The target was chloramphenicol acetyltransferase, a bacterial enzyme that inactivates the antibiotic chloramphenicol. The site considered here was a surface formed by short strands and several neighbouring loops.

Target sequence: MIYTKDLLGDRYSIGDYTYGKPRVVSWGEGTSLRIGKYCSISTHVIIFLGSEHRTDWVSTYPFPYLWKEASSTKGHPFSKGDVIIGNDVYIGYHVTILSGVAIGDGAAIGAGSVVTKDVPPYAIVAGNPARIVRYRFDEETIHKLLQIKWWNWPDEKVKENIHLICCDSIDAFIKKFG

Starting sequence of the 70-residue helical minibinder: SRALRELYRFKDEFLEELDRVIERNEGNPDPGEIYDQYQRMLREFLRQVFLRFGELLTREEIGDVLSLFF

Here is the predicted structure of the unmutated complex.
Amino acid sequence: MIYTKDLLGDRYSIGDYTYGKPRVVSWGEGTSLRIGKYCSISTHVIIFLGSEHRTDWVSTYPFPYLWKEASSTKGHPFSKGDVIIGNDVYIGYHVTILSGVAIGDGAAIGAGSVVTKDVPPYAIVAGNPARIVRYRFDEETIHKLLQIKWWNWPDEKVKENIHLICCDSIDAFIKKFG
Amino acid sequence: SRALRELYRFKDEFLEELDRVIERNEGNPDPGEIYDQYQRMLREFLRQVFLRFGELLTREEIGDVLSLFF
């Protein structure tokens, strides 16, 4: 199995066990990508680190990038900032992520979504633009999961507790580790 | 192998259907309906993969093909 860090880890910070082959788009704006551990990244995912056009300049054309005559000018194209994707994030088929977005731990992004704003931890979002569908768990449970941070456990602890991680009983997991 | 080529073809057909559904959901104001539809489609796809190919291909071979999807 090919992991994302095997493909992109020489350029970006990518956590262990994350899989998928997102296309990362940058025009040299100096922004970067960070993806945590245990993420599932589906086919045709595109992550923009920039490529924004100025609509508040006289021209929307990115002369500084394309024309030598303007190459000393900065700010077009531009980026809204780094893209930061947490741990245990599911990114569905054909998702587009815009620059400057932070996606919290445990979030799920529905297929076909265009993510234009930060996604809170454990939120499920979908649509274009992506909007919150619901949260995976109630607020107290999410708070405990964010304190536990099971994705930071050493591999042996994950293996020992794999049946509680791969389980539809969140209460059992929280009782043991919460 | 022939089974592996057929699995690639089946995956491609499923991705084409996903693209059609994405197109049909343009303008749909209900993100929950959109999300649930995709999850049902994915679950059915995986069920069919294991029914049709589970005895023909190893788990590793199936996983390798599907990693391009996930």

All structures were computer models, and all effects on binding were predicted from those models rather than measured. Each variant was made from the running best, initially the starting design, and compared with it. Mutations always refer to the binder.

Applied to the starting design, P29E with Y38W was predicted to disfavor binding. The mutations placed an acid in a loop and a larger aromatic ring in helix 2. Neither design could be positioned reliably on the target, so no contact explained the difference.

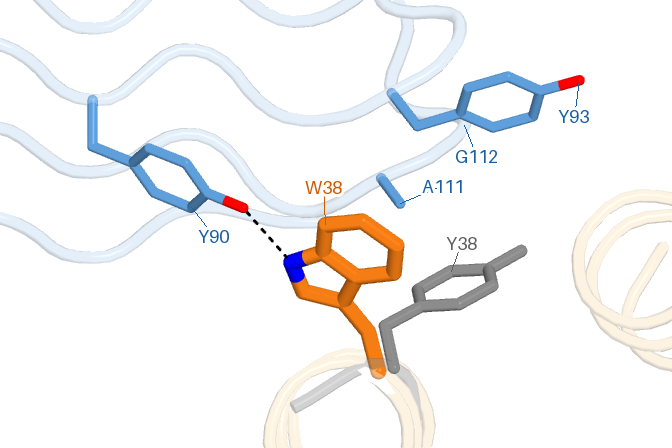
Y38W near target Tyr90, Tyr93, Ala111 and Gly112, with the old side chain in gray, the new one in orange and target residues in blue. The close-ups each come from a single predicted structure, whose polar contacts are dashed; the discussion ignores those that don't recur across predictions.

D64V and F69H, both in helix 3, would together make binding weaker according to the prediction. One removed a negative charge and the other made a hydrophobic ring more polar, but the binding mode remained uncertain and the cause unknown.

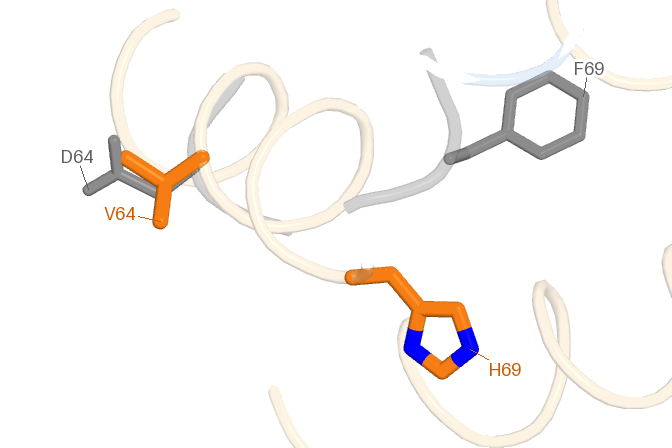
D64V and F69H, with the old binder overlaid on the new pose and no target residue close enough to draw.

With the loop mutation N28L, the complex was expected to form less readily. A hydrophobic side chain replaced an amide that often suits turns, although without a dependable model of the complex the loss could not be traced to the interface.

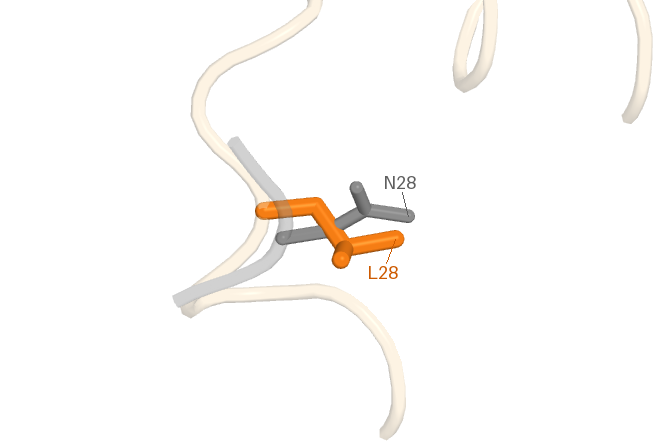
N28L, with the old binder overlaid on the new pose and no target residue within drawing range.

When F69Q was introduced, the modelled complex was weaker. Exchanging the helix 3 ring for a flexible amide left the binder's placement unresolved, and the starting design remained the running best.

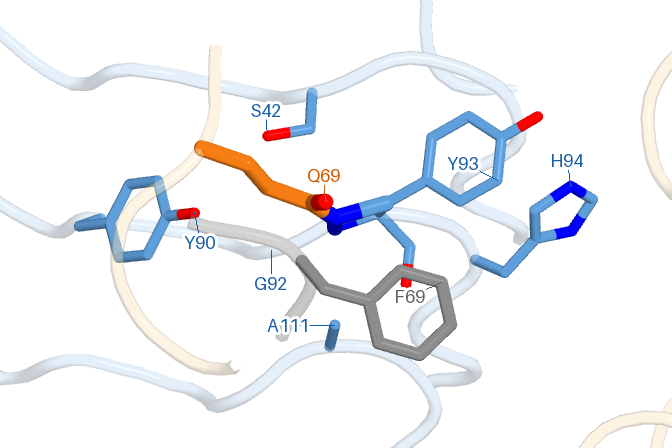
F69Q near target Ser42, Tyr90, Tyr93 and His94, with the old binder overlaid on the new pose.

Our calculations indicated that E26R with Y38Q favored complex formation. The binder now adopted a defined position, in which Gln38 of helix 2 lay against target Ala111 and hydrogen-bonded to its backbone. Arg26, in a binder loop, made no lasting contact. A slim amide may fit beside the target backbone better than a tyrosine ring, but the two mutations were not tested separately. Both were carried forward.

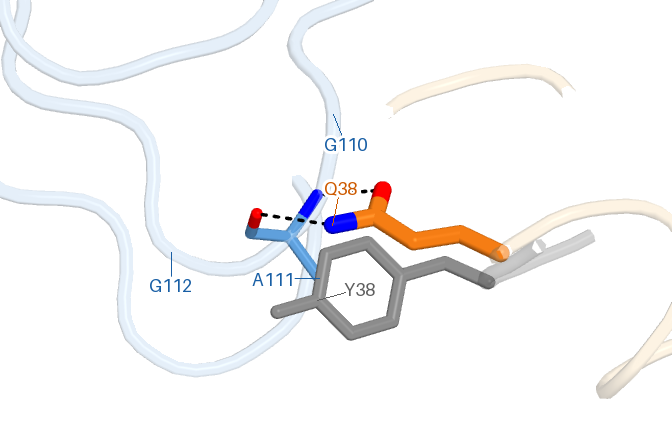
Y38Q beside target Gly110, Ala111 and Gly112.

Y35V appeared to impair predicted binding severely. In helix 2, Tyr35 had covered target Gly110, Ile124, Val133 and Arg134, whereas the valine variant had no reliable placement. A short branched side chain probably could not span this largely nonpolar patch.

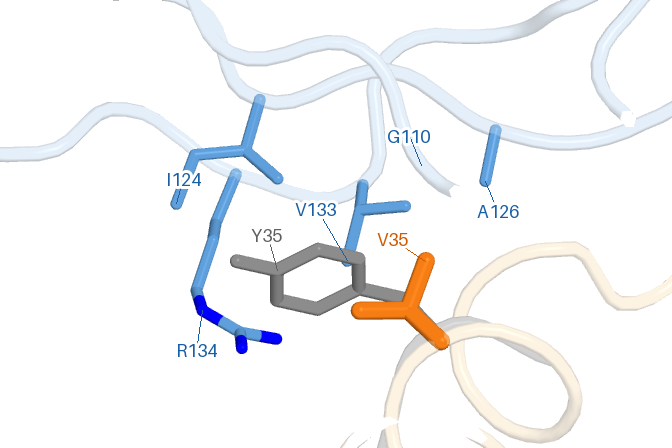
Y35V near target Gly110, Ile124, Val133 and Arg134.

Applied to the running best, Y35H with D36A strongly disfavored binding in the calculations. The pair replaced the tyrosine with a smaller, more polar ring and removed the salt bridge between binder Asp36 and target Arg134. The binding mode became uncertain, and either change could have been responsible.

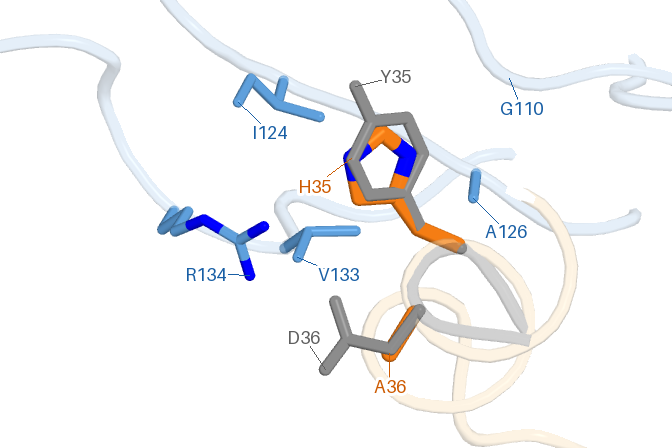
Y35H and D36A overlaid on the earlier pose, near target Ile124, Val133 and Arg134.

On the next prediction, G32Y with D36N would make binding weaker. In helix 2, Tyr32 rested on target Val133, which the glycine had only grazed, and elsewhere binder Phe69 gained contact with target Thr43. However, target Arg134 lost both its salt bridge and its contact with binder Tyr35. Neutralizing the aspartate may have cost more than the added packing returned.

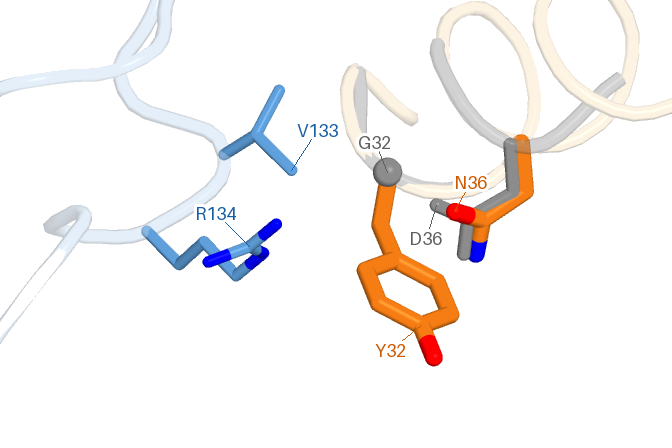
G32Y and D36N beside target Val133 and Arg134.

With Q38K and F70W, the complex was expected to form far less readily. Lysine replaced the amide bonded to target Ala111, while tryptophan enlarged the binder's terminal residue, which had lightly touched target Tyr19, Ile41, Ser42 and Thr43. No trustworthy arrangement remained, so the effects of charge and bulk could not be separated.

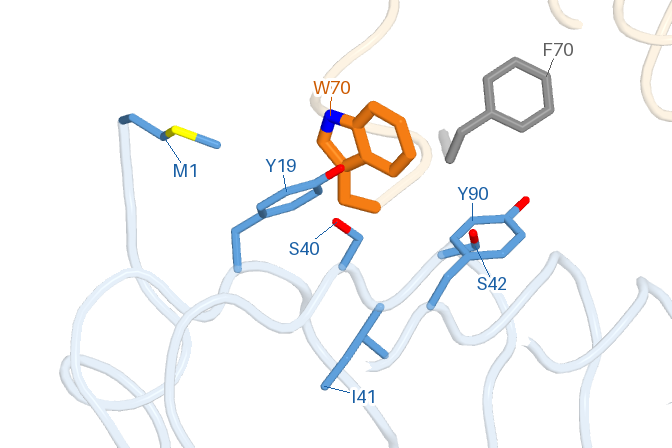
F70W overlaid on the earlier pose, near target Tyr19, Ile41, Ser42 and Tyr90.

When V21A and Y35W were introduced, the predicted complex was tighter. Position 21 in helix 1 had no persistent target contact before or after. Trp35 retained the tyrosine's contacts with target Gly110, Ile124 and Val133, though not Arg134. Binder Ile34 now reached target Ala126, and the backbone of binder Phe70 hydrogen-bonded to target Tyr19. The broad indole plausibly suited the nonpolar patch, although V21A may have contributed. This variant became the running best.

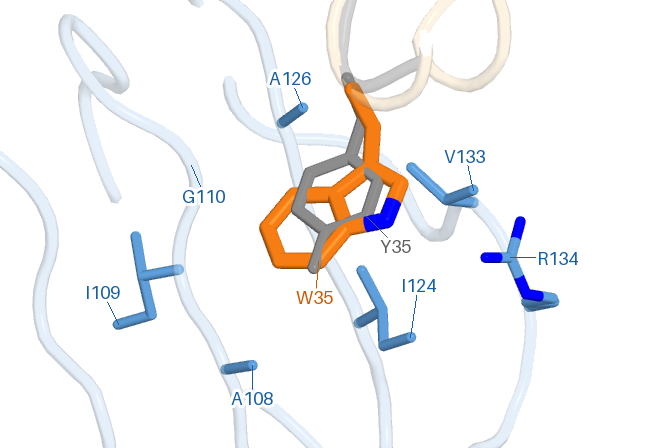
Y35W among target Gly110, Ile124, Ala126 and Val133.

Our calculations indicated that P31I with F69D disfavored complex formation. Ile31, early in helix 2, kept the proline's contacts with target Ala126, Arg131 and Val133, and binder Asp69 still met target Thr43. The losses lay elsewhere: the Ile34 contact, and the backbone hydrogen bonds from binder Asn28 to target Arg131 and from binder Phe70 to target Tyr19. Either mutation might have shifted how the binder sat.

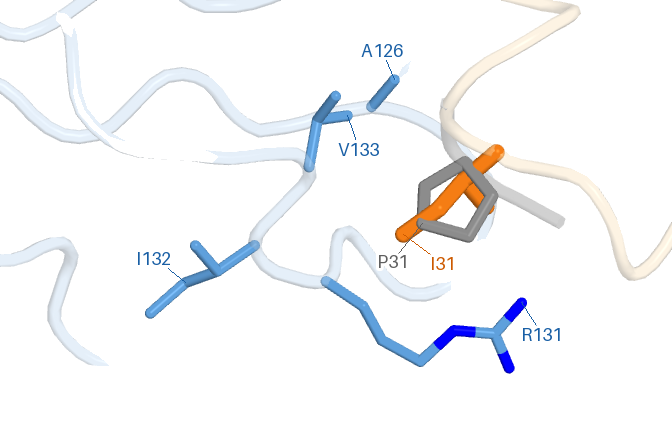
P31I beside target Ala126, Arg131, Ile132 and Val133.

P31W appeared to impair binding greatly in the model. The compact proline had fitted against target Ala126, Arg131 and Val133, and with tryptophan the binder could no longer be placed with confidence. This suggested limited room where helix 2 met the strands.

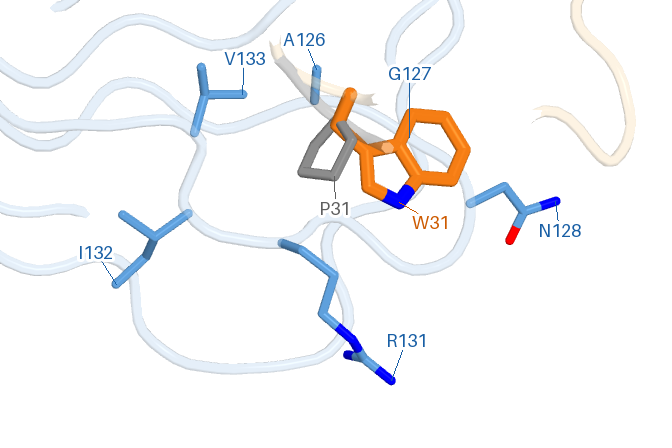
P31W near target Ala126, Gly127, Arg131 and Val133.

Applied to the running best, P31W combined with L68Q was predicted to disfavor binding strongly. Here Trp31 contacted target Ala126, Gly127 and Arg131 but not Val133, and the binder lost its Asn28 hydrogen bond and Ile34 contact. Position 68 in helix 3 only brushed target Thr43 with either side chain. Given its effect alone, the tryptophan was the likelier cause.

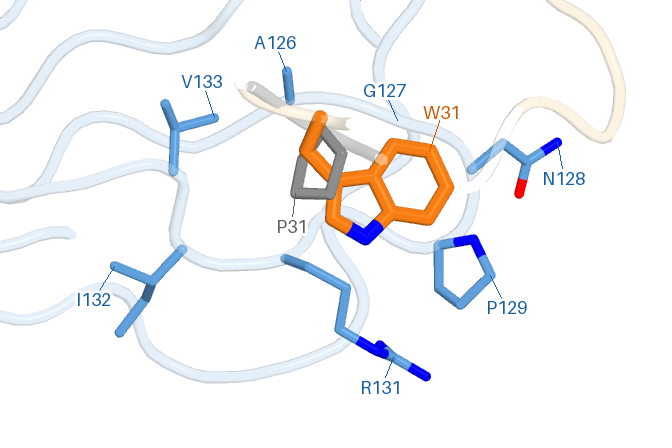
P31W near target Ala126, Gly127, Pro129 and Arg131.

F69V, by the same calculation, would make binding stronger. Phe69 had leaned on target Thr43, whereas Val69 hydrogen-bonded through its backbone to target Ser42. The binder also gained hydrogen bonds from Asp19 to target His94 and from Asp64 to the backbone of target Met1, and its Trp35 reached target Tyr90, although its Phe70 bond was lost. A smaller nonpolar side chain may have let helix 3 settle and the wider interface adjust. F69V was retained.

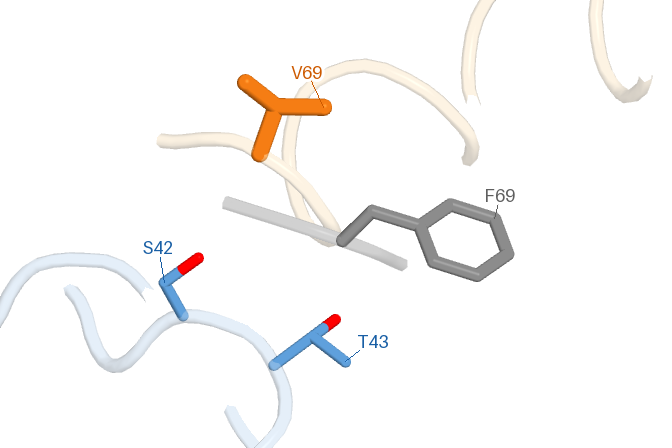
F69V beside target Ser42 and Thr43.

With L42Q and V69T, the complex was expected to form less readily. Binder position 42, in helix 2, stayed in marginal contact with target Tyr90. Thr69 lost the backbone bond to target Ser42, binder Leu68 lost backbone bonds to target Ser42 and Thr43, and binder Asp19 lost its bond to target His94, while the Phe70 bond returned. Since threonine resembles valine in shape, its polarity may have mattered, but an effect of L42Q could not be excluded.

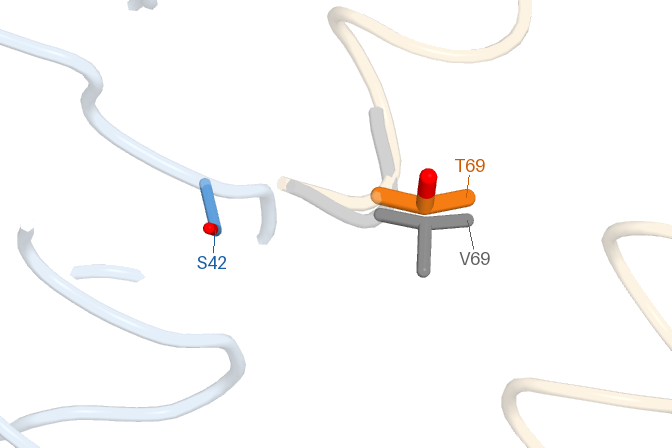
V69T beside target Ser42.

When V69N was introduced, the computed complex was much weaker. Asn69 hydrogen-bonded to target Thr43, and the backbone of binder Phe70 to target Ser42 and Tyr90. In exchange, binder positions 68 and 69 gave up their backbone bonds to Ser42, and binder Asp64 and Ser67 lost hold of target Met1. The new polar contacts apparently came with a less favorable seating of helix 3.

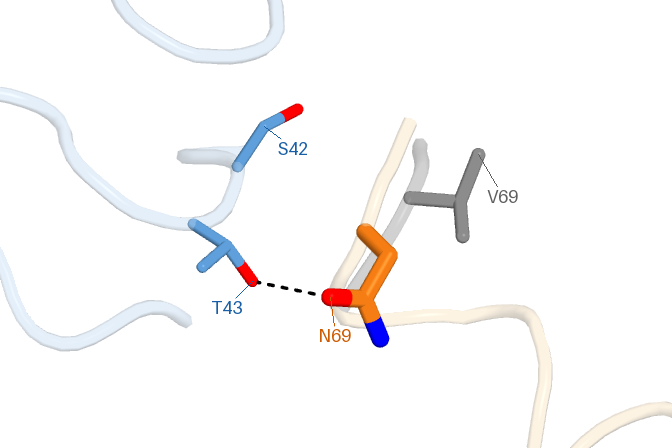
V69N beside target Ser42 and Thr43.

Our calculations indicated that P31A with Q38T was roughly neutral toward complex formation. Ala31 kept target Ala126 and Arg131 but not Val133, and Thr38 scarcely reached target Ala111, forming no hydrogen bond. Contacts of binder Trp35 with target Tyr90 and binder Ser67 with target Met1 also disappeared. These losses did not account for the unchanged outcome, which suggested that avoiding bulk at these positions mattered more than any one contact. The running best was kept.

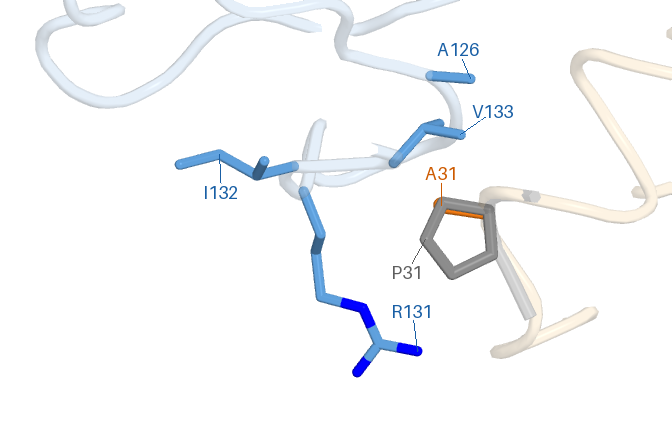
P31A beside target Ala126, Arg131, Ile132 and Val133.

W35I with S67R appeared to impair modelled binding markedly. Ile35 touched target Ile124, Ala126 and Val133 but no longer extended to Tyr90 or Gly110. In helix 3, Arg67 kept the serine's contacts with target Met1 and Tyr19, while binder Asp64 lost its bond to Met1. The outcome was consistent with a need for a broad ring at position 35, although the arginine may have shared responsibility.

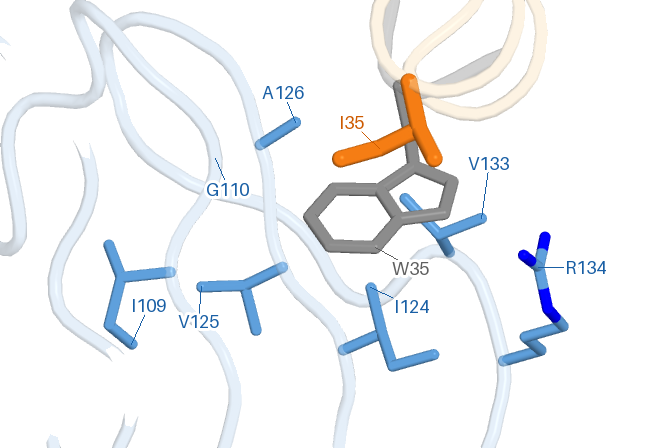
W35I among target Gly110, Ile124, Ala126 and Val133.

The best design overall carried V21A, E26R, Y35W, Y38Q and F69V. It had a confidently modelled interface and was predicted to bind far better than the start.

Its sequence was: SRALRELYRFKDEFLEELDRAIERNRGNPDPGEIWDQQQRMLREFLRQVFLRFGELLTREEIGDVLSLVF

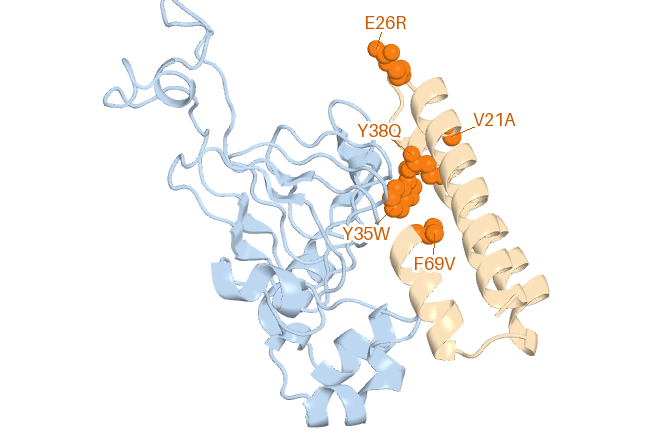
The final complex, with the target in pale blue, the binder in pale orange and side chains that differ from the start as orange spheres.

Overall, the predictions favored a large aromatic residue at binder position 35, spanning target Tyr90, Gly110, Ile124 and Val133. Around it they favored a compact residue at 31 and a modest, uncharged one at 38, with proline and glutamine performing about as well as alanine and threonine. An acid at 36 may also have helped. In helix 1, Leu15, Leu18 and Ile22 surrounded target Tyr93, and Asp19 hydrogen-bonded to target Tyr93 and His94, though these binder positions were never varied. In helix 3, a small nonpolar valine at 69 was preferred, with the binder backbone bonding to target Ser42 and Thr43 and with Asp64 and Ser67 meeting target Met1. The predictions argued against bulk at 31, smaller side chains at 35 and polar side chains at 69, even where these formed new hydrogen bonds.